Nanobody variants against Escherichia coli YbgA

The binder covered a mostly helical surface of the uncharacterized E. coli protein YbgA, formed by the N-terminal segment, the helix that follows it and a helix from further along the chain. Hydrophobic side chains there lay among arginines and histidines. Every structure and binding outcome described here was computed rather than measured.

Target sequence: MNLQRFDDSTLIRIFALHELHRLKEHGLTRGALLDYHSRYKLVFLAHSQPEYRKLGPFVADIHQWQNLDDYYNQYRQRVVVLLSHPANPRDHTNVLMHVQGYFRPHIDSTERQQLAALIDSYRRGEQPLLAPLMRIKHYMALYPDAWLSGQRYFELWPRVINLRHSGVL

Starting nanobody (VHH) sequence: EVQLVESGGGVVQPGRSLRLSCAASGFEVSGDFESWVRQAPGKGLEWIGDILPDGMISYNPSLKSLVTISRDDSTNTLYLQMNSLRAEDTAIYYCAKISFGGDDLDDLWGKGTLVTVSS

In silico complex, binder last:
């Protein structure tokens, strides 16, 4: 049996839960959990905006929790529920459309139109997700933004797509 | 030798319960990320649930009311309890060990155990 047979959303869950477990192994802190949550925002939005919104108040209350292990266990359960919603082209498109705004002051109108057309082509099923992803990663390298560069979305999705491709044959 | 061996499958009637076992050798089940998954005829893999090294269990929400995962460290064995079985639960059931090495993801699977739910 080969992990390449899992759908992409299942592989995302595996990576996300592993990273979350590593936080506990390395000495769990509120700061590490807040950083994890921030870095996973776009991953979560590609899977479920409603579940992500439910997480907001829970994360805002982290400092009110006396037992951090209990908080961690509840946070992980909420992440499991969120990631059980398969990522889909509509939610990916919403993420990509939001991200393209980070580049408006840096790229010209032709480049903006090409990026928007590429994202729309993905939405219509004419291009794979990797096409707009790699274009956006190119712009992220040229015009770094600290928050965007920290998003696991741009590391995990290319890795998951490439892992499935390299294992098919 | 590092192995996972599933057992407990067979033919059962709808509405019955079944307990599957996954015996591990060559490593400690308490030290790894493990999963139960299944594959129905002609379908892709379906995740059932995970158990982490700290003993925390997470379930596929669609199956949560039907299954229970447990681990017995003294016999180095994972279990999957399934209740109120239906024809759509007919599948090969696998347990898997998932290991992370830097950027790589490694998996070890058993050969699977076939469960057939048929009247």
């Amino acid at each position: 049996m080969n992990l390449q047979r899992f759908d992409d959303s299942t592989l995302i869950r595996i990576f996300a839960l592993h990273e979350l477990h590593r936080l506990k192994e390395h000495g769990l802190t509120r700061g590490a959990l807040l950083d994890y949550h921030s870095r996973y925002k776009l991953v979560f939005l590609a899977h479920s905006q409603p579940e992500y919104r439910k997480l907001g108040p829970f994360v805002a209350d982290i400092h009110q929790w006396q037992n951090l292990d209990d908080y961690y266990n509840q946070y992980r359960q909420r992440v499991v529920v969120l990631l059980s919603h398969p990522a889909n082209p509509r939610d990916h498109t919403n993420v990509l459309m939001h991200v393209q705004g980070y580049f408006r002051p840096h790229i010209d109108s032709t480049e903006r139109q090409q990026l928007a057309a590429l994202i729309d082509s993905y939405r219509r099923g004419e291009q794979p997700l990797l096409a707009p992803l790699m274009r956006i990663k190119h712009y992220m390298a040229l015009y770094p933004d600290a928050w965007l560069s920290g998003q696991r979305y741009f590391e995990l999705w290319p890795r998951v797509i490439n892992l499935r491709h390299s294992g098919v044959l | 030798e590092v192995q996972l061996v599933e057992s407990g499958g067979g033919v059962v009637q709808p509405g019955r319960s079944l307990r599957l076992s996954c015996a591990a050798s060559g490593f400690e089940v308490s030290g790894d990320f493990e999963s139960w998954v299944r594959q129905a005829p002609g379908k892709g893999l379906e995740w059932i649930g995970d158990i982490l090294p700290d003993g925390m269990i997470s379930y596929n929400p669609s199956l949560k009311s039907l299954v229970t995962i447990s681990r017995d460290d003294s016999t180095n064995t994972l279990y999957l309890q399934m209740n109120s079985l239906r024809a759509e639960d007919t599948a090969i059931y696998y347990c898997a060990k998932i290991s992370f090495g830097g950027d790589d993801l490694d998996d070890l699977w058993g050969k699977g155990t076939l469960v057939t739910v048929s009247s």

Residues were numbered sequentially along each chain, not by an antibody scheme. All edits were in the binder, and each variant was built on and compared with the best design so far, initially the starting design.

The first variant combined p.Met56Ser in CDR2 with p.Phe100Thr in CDR3. Met56 had rested against target Asn73 and Arg76, and Phe100 against target Ile14, Phe15 and His18. Predicted binding strength was far lower than for the starting design. The binder could not be placed reliably. Both edits shortened hydrophobic side chains, which probably cost packing, but their effects could not be separated.

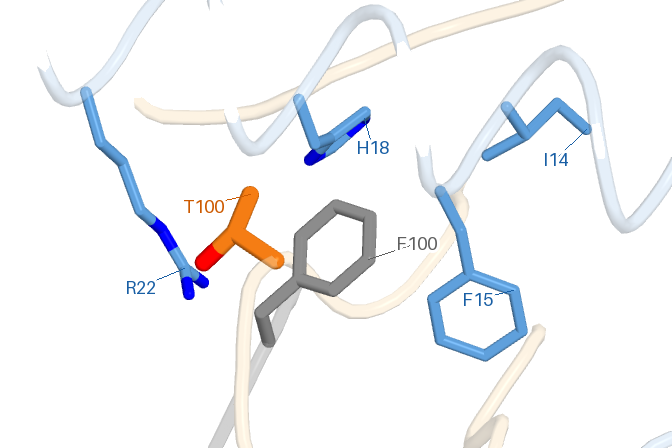
The p.Phe100Thr site, with the old side chain in gray, the new one in orange and target Ile14, Phe15, His18 and Arg22 in blue. Throughout, dashed lines are the polar contacts of just the one model drawn; the text follows the consensus of the predictions, so the two can differ.

In CDR2, p.Leu52Gln replaced a leucine lying against target His21 and Arg76. With this edit, modelled binding came out weaker. No dependable bound structure emerged, although a neutral amide may have substituted poorly for leucine's nonpolar surface.

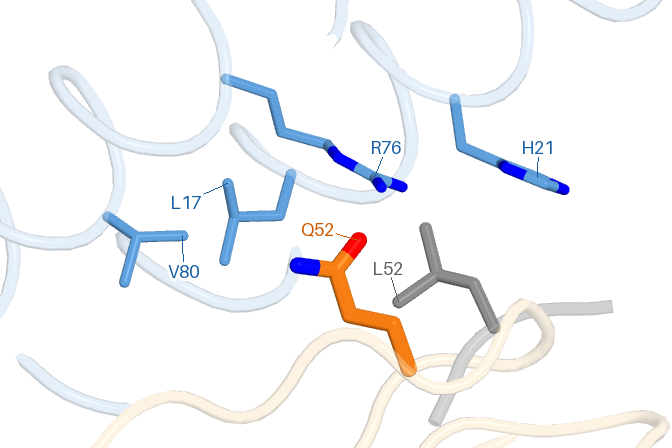
The p.Leu52Gln site with target Leu17, His21, Arg76 and Val80.

The edit p.Met56Gln altered only the methionine that touched target Asn73 and Arg76. It was predicted to weaken binding to the target. The new contacts were uncertain, but the similar length of the two side chains suggested that methionine's hydrophobic character contributed.

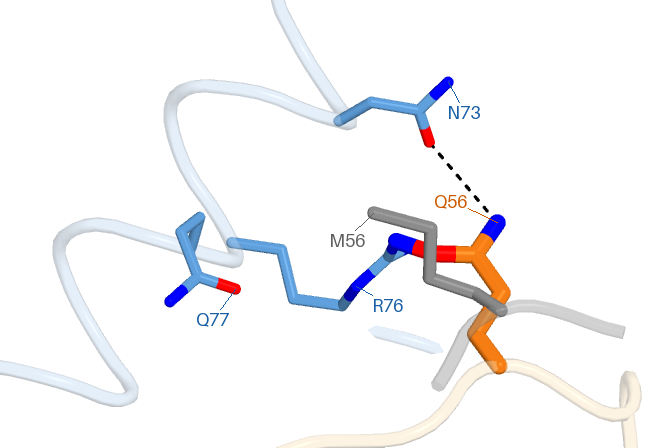
The p.Met56Gln site with target Asn73, Arg76 and Gln77.

With p.Leu52Glu, an acid replaced the leucine beside target His21 and Arg76. Computed binding strength was lower than for the starting design. The binder's placement was unreliable, leaving no evidence that glutamate paired with the nearby arginine.

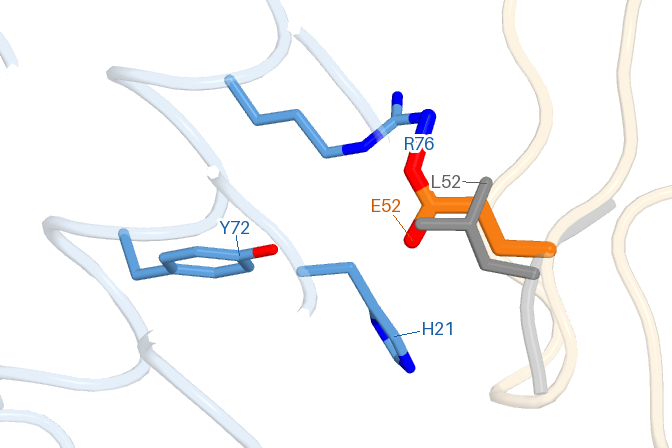
The p.Leu52Glu site with target His21, Tyr72 and Arg76.

A shorter acid replaced the same leucine in p.Leu52Asp. Predicted binding came out about equal to that of the starting design, which was retained. Asp52 formed a salt bridge with target Arg76, and binder Asp54 gained a hydrogen bond to target Tyr72. A suitably placed charge may have offset the lost packing in a way that the longer glutamate did not.

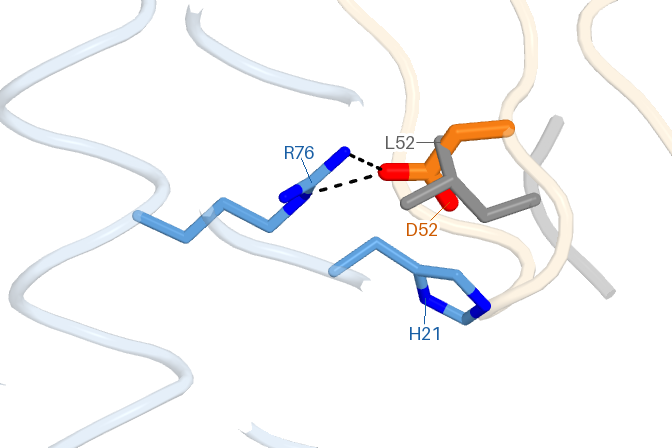
The p.Leu52Asp site with target His21 and Arg76.

Next, p.Met56Glu was paired with p.Leu105Gly in CDR3. Met56 had contacted target Asn73 and Arg76, while Leu105 had covered target Leu3 and Phe15. Together the edits were predicted to weaken binding greatly. No trustworthy arrangement of the complex was obtained. Glycine removed a hydrophobic side chain and may have loosened the loop, but neither edit was tested alone.

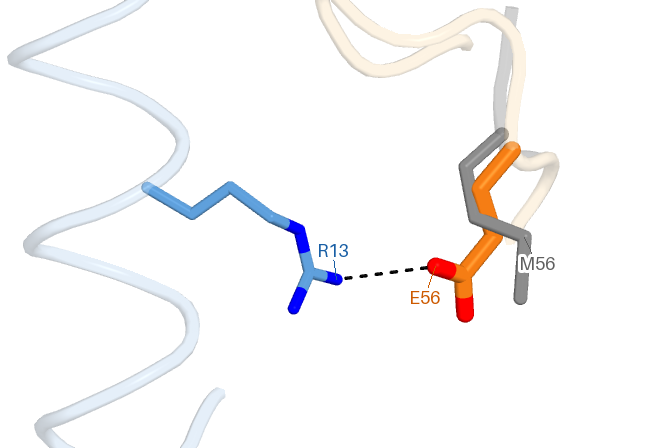
The p.Met56Glu site with target Arg13, the old binder being laid onto the new pose.

Two CDR2 edits, p.Pro53Tyr and p.Ser58Trp, enlarged residues that had touched target His21 and Val80, respectively. Predicted binding strength was probably lower than for the starting design. Tyr53 kept the His21 contact and hydrogen-bonded to target His18, while Trp58 spread over target Arg13, Leu17, Val80, Leu83 and Ser84. However, binder Trp47 lost target Val80 and binder Leu52 lost target His21, so the large rings may have displaced existing packing.

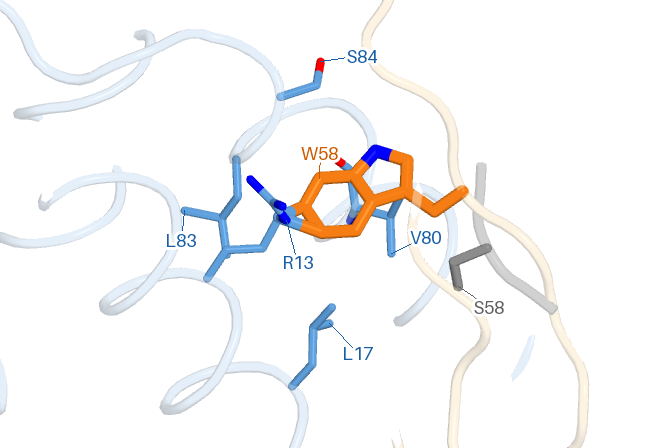
The p.Ser58Trp site with target Arg13, Leu17, Val80, Leu83 and Ser84.

In CDR3, p.Asp107Val replaced an aspartate that lay against target Leu3 and hydrogen-bonded to its backbone. With this edit, modelled binding came out far stronger, and the variant became the best design so far. Val107 contacted target Leu3 and Phe6, and binder Trp109 gained a hydrogen bond to the backbone of target Asn2. This hydrophobic patch probably suited valine better than a carboxylate, which is costly to withdraw from water.

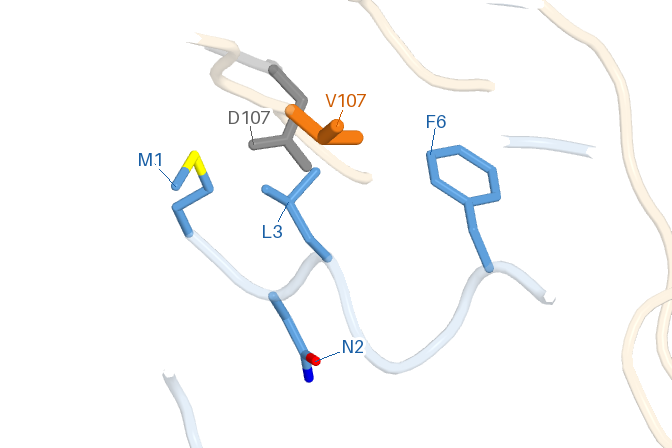
The p.Asp107Val site with target Met1, Asn2, Leu3 and Phe6.

On that background, p.Ile98Trp and p.Leu105Ile were made together in CDR3. Ile98 had touched target Ile14, and Leu105 target Leu3 and Phe15. The pair was predicted to strengthen binding and was carried forward. Trp98 reached target Phe6, Leu11 and Ile14, while Ile105 settled against target Ile14 and Phe15. Fuller coverage of the hydrophobic patch was a likely reason, although neither edit could be credited alone.

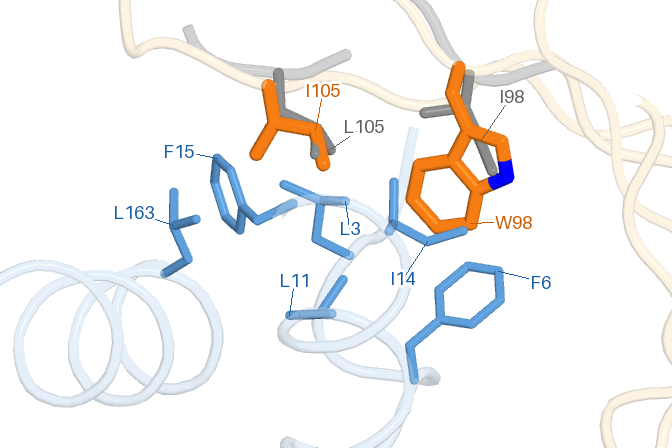
The p.Ile98Trp and p.Leu105Ile sites with target Leu3, Phe6, Leu11, Ile14, Phe15 and Leu163.

The edit p.Asp54Glu lengthened a CDR2 acid that formed a salt bridge with target Lys24. Computed binding strength was slightly lower than for the best design so far. Glu54 paired with target Arg76 instead and hydrogen-bonded to target His21 and Tyr72. Binder Met56 lost its contact with that arginine, so the rearrangement may have cost a little more than it supplied.

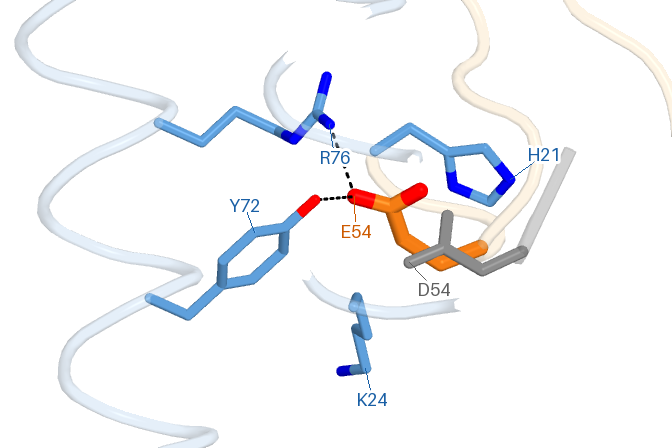
The p.Asp54Glu site with target His21, Lys24, Tyr72 and Arg76.

In p.Tyr59Trp, a larger ring replaced a CDR2 tyrosine that only grazed target Val80. Predicted binding came out about equal, and the edit was not kept. Trp59 met target Gln77, a contact perhaps too peripheral to matter.

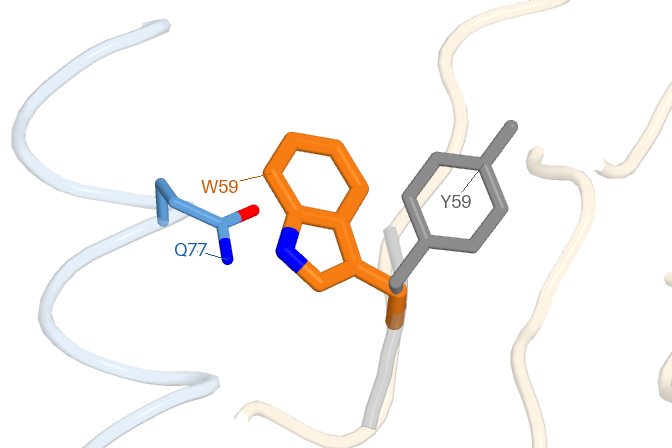
The p.Tyr59Trp site with target Gln77.

Another variant combined p.Met56Glu with the reversion p.Trp98Ile. Met56 had lain against target Arg76, and Trp98 against target Phe6, Leu11 and Ile14. The pair left modelled binding essentially as it was and was not adopted. Glu56 formed salt bridges with target Lys24 and Arg76, while Ile98 touched target Phe6 and Ile14 but not Leu11. Either the charge pairing offset some lost packing, or neither edit mattered much.

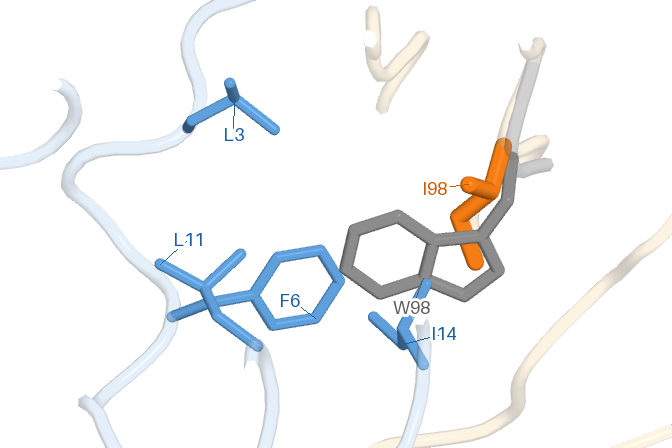
The p.Trp98Ile site with target Leu3, Phe6, Leu11 and Ile14.

The edit p.Phe100Met removed a ring that now rested on target Ile14 and His18. Predicted binding strength was level with the best design so far, which stayed unchanged. Met100 preserved those contacts and added target Phe15, suggesting that an aromatic ring was not required.

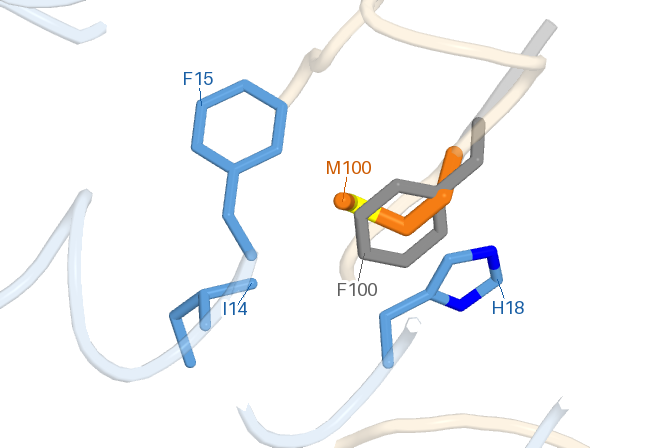
The p.Phe100Met site with target Ile14, Phe15 and His18.

With p.Phe100Ser, a small polar residue replaced the same ring beside target Ile14 and His18. Computed binding came out weaker. Ser100 hydrogen-bonded to the histidine but no longer reached the isoleucine, and the polar bond apparently did not repay the lost hydrophobic contact.

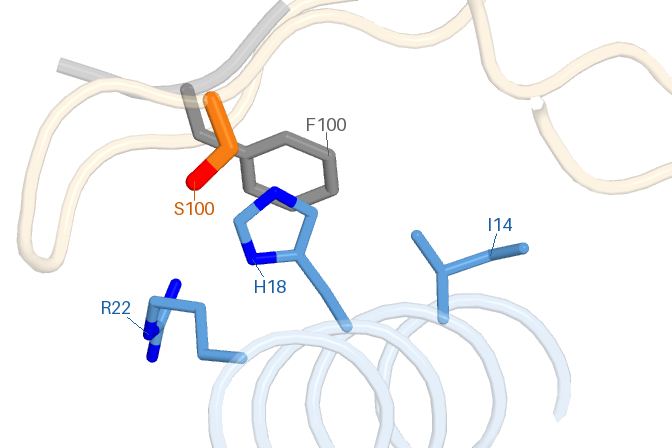
The p.Phe100Ser site with target Ile14, His18 and Arg22.

In CDR3, p.Asp106Thr changed a residue with no persistent target contact. The edit was predicted to leave binding about as it was and was not retained. Thr106 also formed no lasting contact, which probably explained the tolerance.

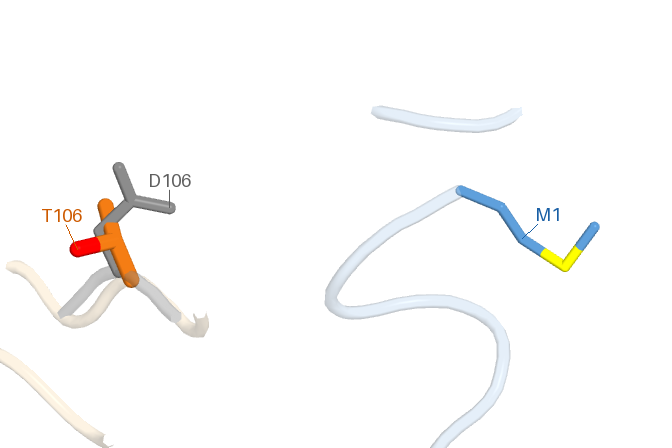
The p.Asp106Thr site with target Met1.

The edit p.Phe100Leu put a branched aliphatic side chain where phenylalanine met target Ile14 and His18. Modelled binding strength was level with the best design so far, and phenylalanine stayed. Like methionine, Leu100 touched target Ile14, Phe15 and His18, consistent with a need for hydrophobic bulk of no single shape.

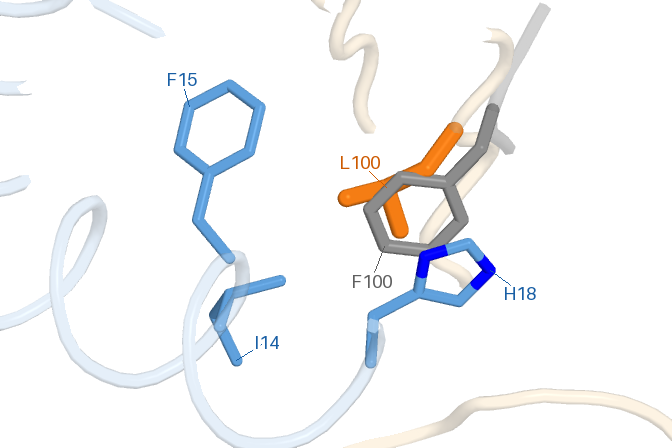
The p.Phe100Leu site with target Ile14, Phe15 and His18.

In CDR2, p.Leu52Trp replaced the leucine, which by then contacted target Leu17 and Arg76. With this edit, predicted binding came out stronger, and the variant became the best design so far. Trp52 kept those contacts and extended to target Leu20 and His21. The broad indole probably filled the space between the helices better, outweighing the loss of the salt bridge from binder Asp54 to target Lys24.

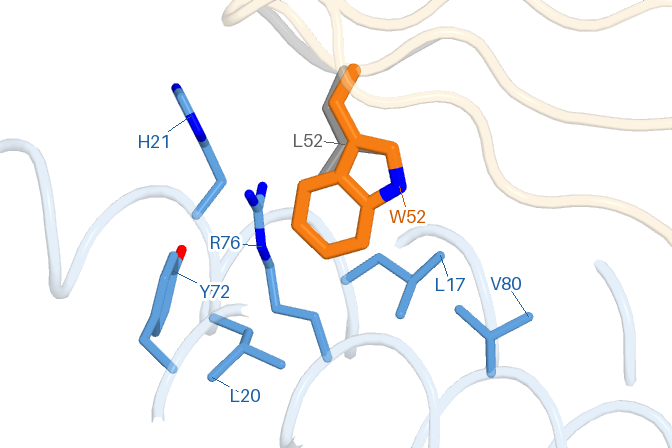
The p.Leu52Trp site with target Leu17, Leu20, His21, Tyr72, Arg76 and Val80.

The edit p.Asp103Met altered a CDR3 residue in only marginal contact with target Phe15 and Arg159. It left computed binding about the same and was not carried forward. Met103 hydrogen-bonded to that arginine through its own backbone, so the side chain probably mattered little.

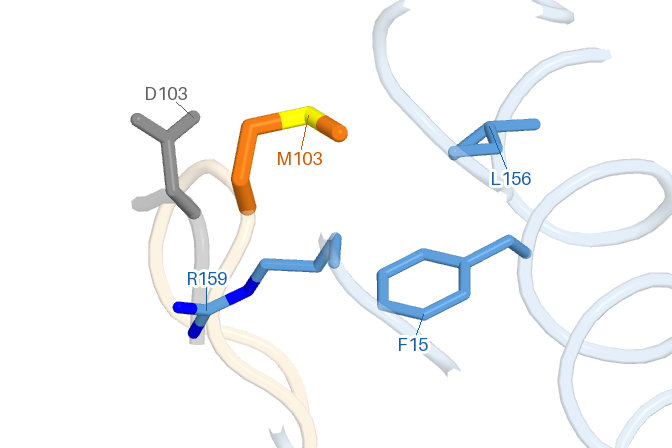
The p.Asp103Met site with target Phe15, Leu156 and Arg159.

In CDR1, p.Ser35Phe enlarged a serine that just brushed target Ile14. Predicted binding strength was far lower than for the best design so far. Phe35 reached target Phe6, but binder Trp98 lost that contact, and binder Trp47 lost target Val80 and Ser84. Binder Asp103 also came near the like-charged target Glu155. The ring probably crowded an already filled region and shifted the binder.

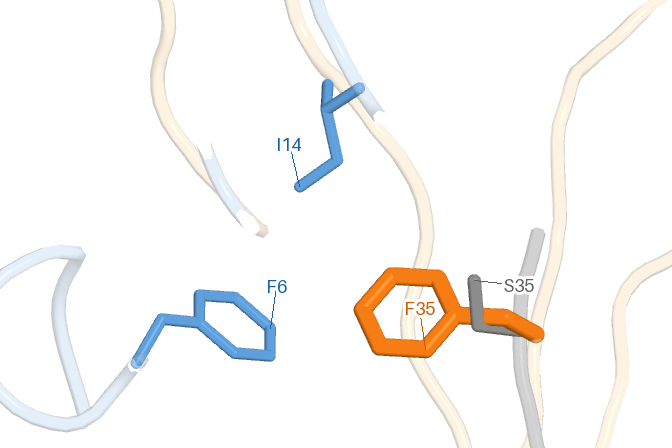
The p.Ser35Phe site with target Phe6 and Ile14.

The best design overall carried p.Leu52Trp, p.Ile98Trp, p.Leu105Ile and p.Asp107Val. It ranked far above the starting design in predicted binding, and its interface was modelled with confidence.

Final sequence: EVQLVESGGGVVQPGRSLRLSCAASGFEVSGDFESWVRQAPGKGLEWIGDIWPDGMISYNPSLKSLVTISRDDSTNTLYLQMNSLRAEDTAIYYCAKWSFGGDDIDVLWGKGTLVTVSS

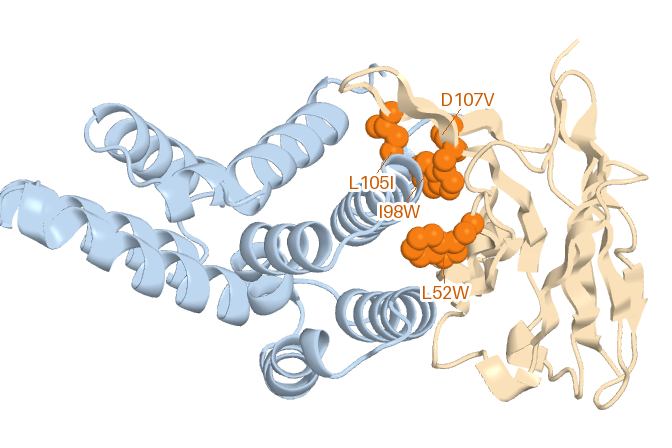
The whole final complex, with the target in pale blue, the binder in pale orange and the side chains that differ from the start as orange spheres.

Overall, the predictions favored a hydrophobic CDR3 face over target Leu3, Phe6, Leu11, Ile14 and Phe15. Valine at binder position 107 gave the clearest single gain, Trp98 and Ile105 helped as a pair, and position 100 accepted phenylalanine, methionine or leucine. In CDR2, they favored tryptophan at position 52 against target Leu17, Leu20, His21 and Arg76, with binder Asp54 and Met56 also engaging that arginine. Binder Asp50 paired with target Arg13, and framework residues Leu45, Trp47 and Trp109 supplied further packing, although none of these was varied.

The predictions disfavored a small polar residue at binder position 100, glutamine or glutamate at 52, glutamine at 56 and a bulky ring at 35, and probably also large rings at 53 and 58 together. Added bulk tended to be favored where it extended hydrophobic coverage, and disfavored where it appeared to displace neighboring residues from the target.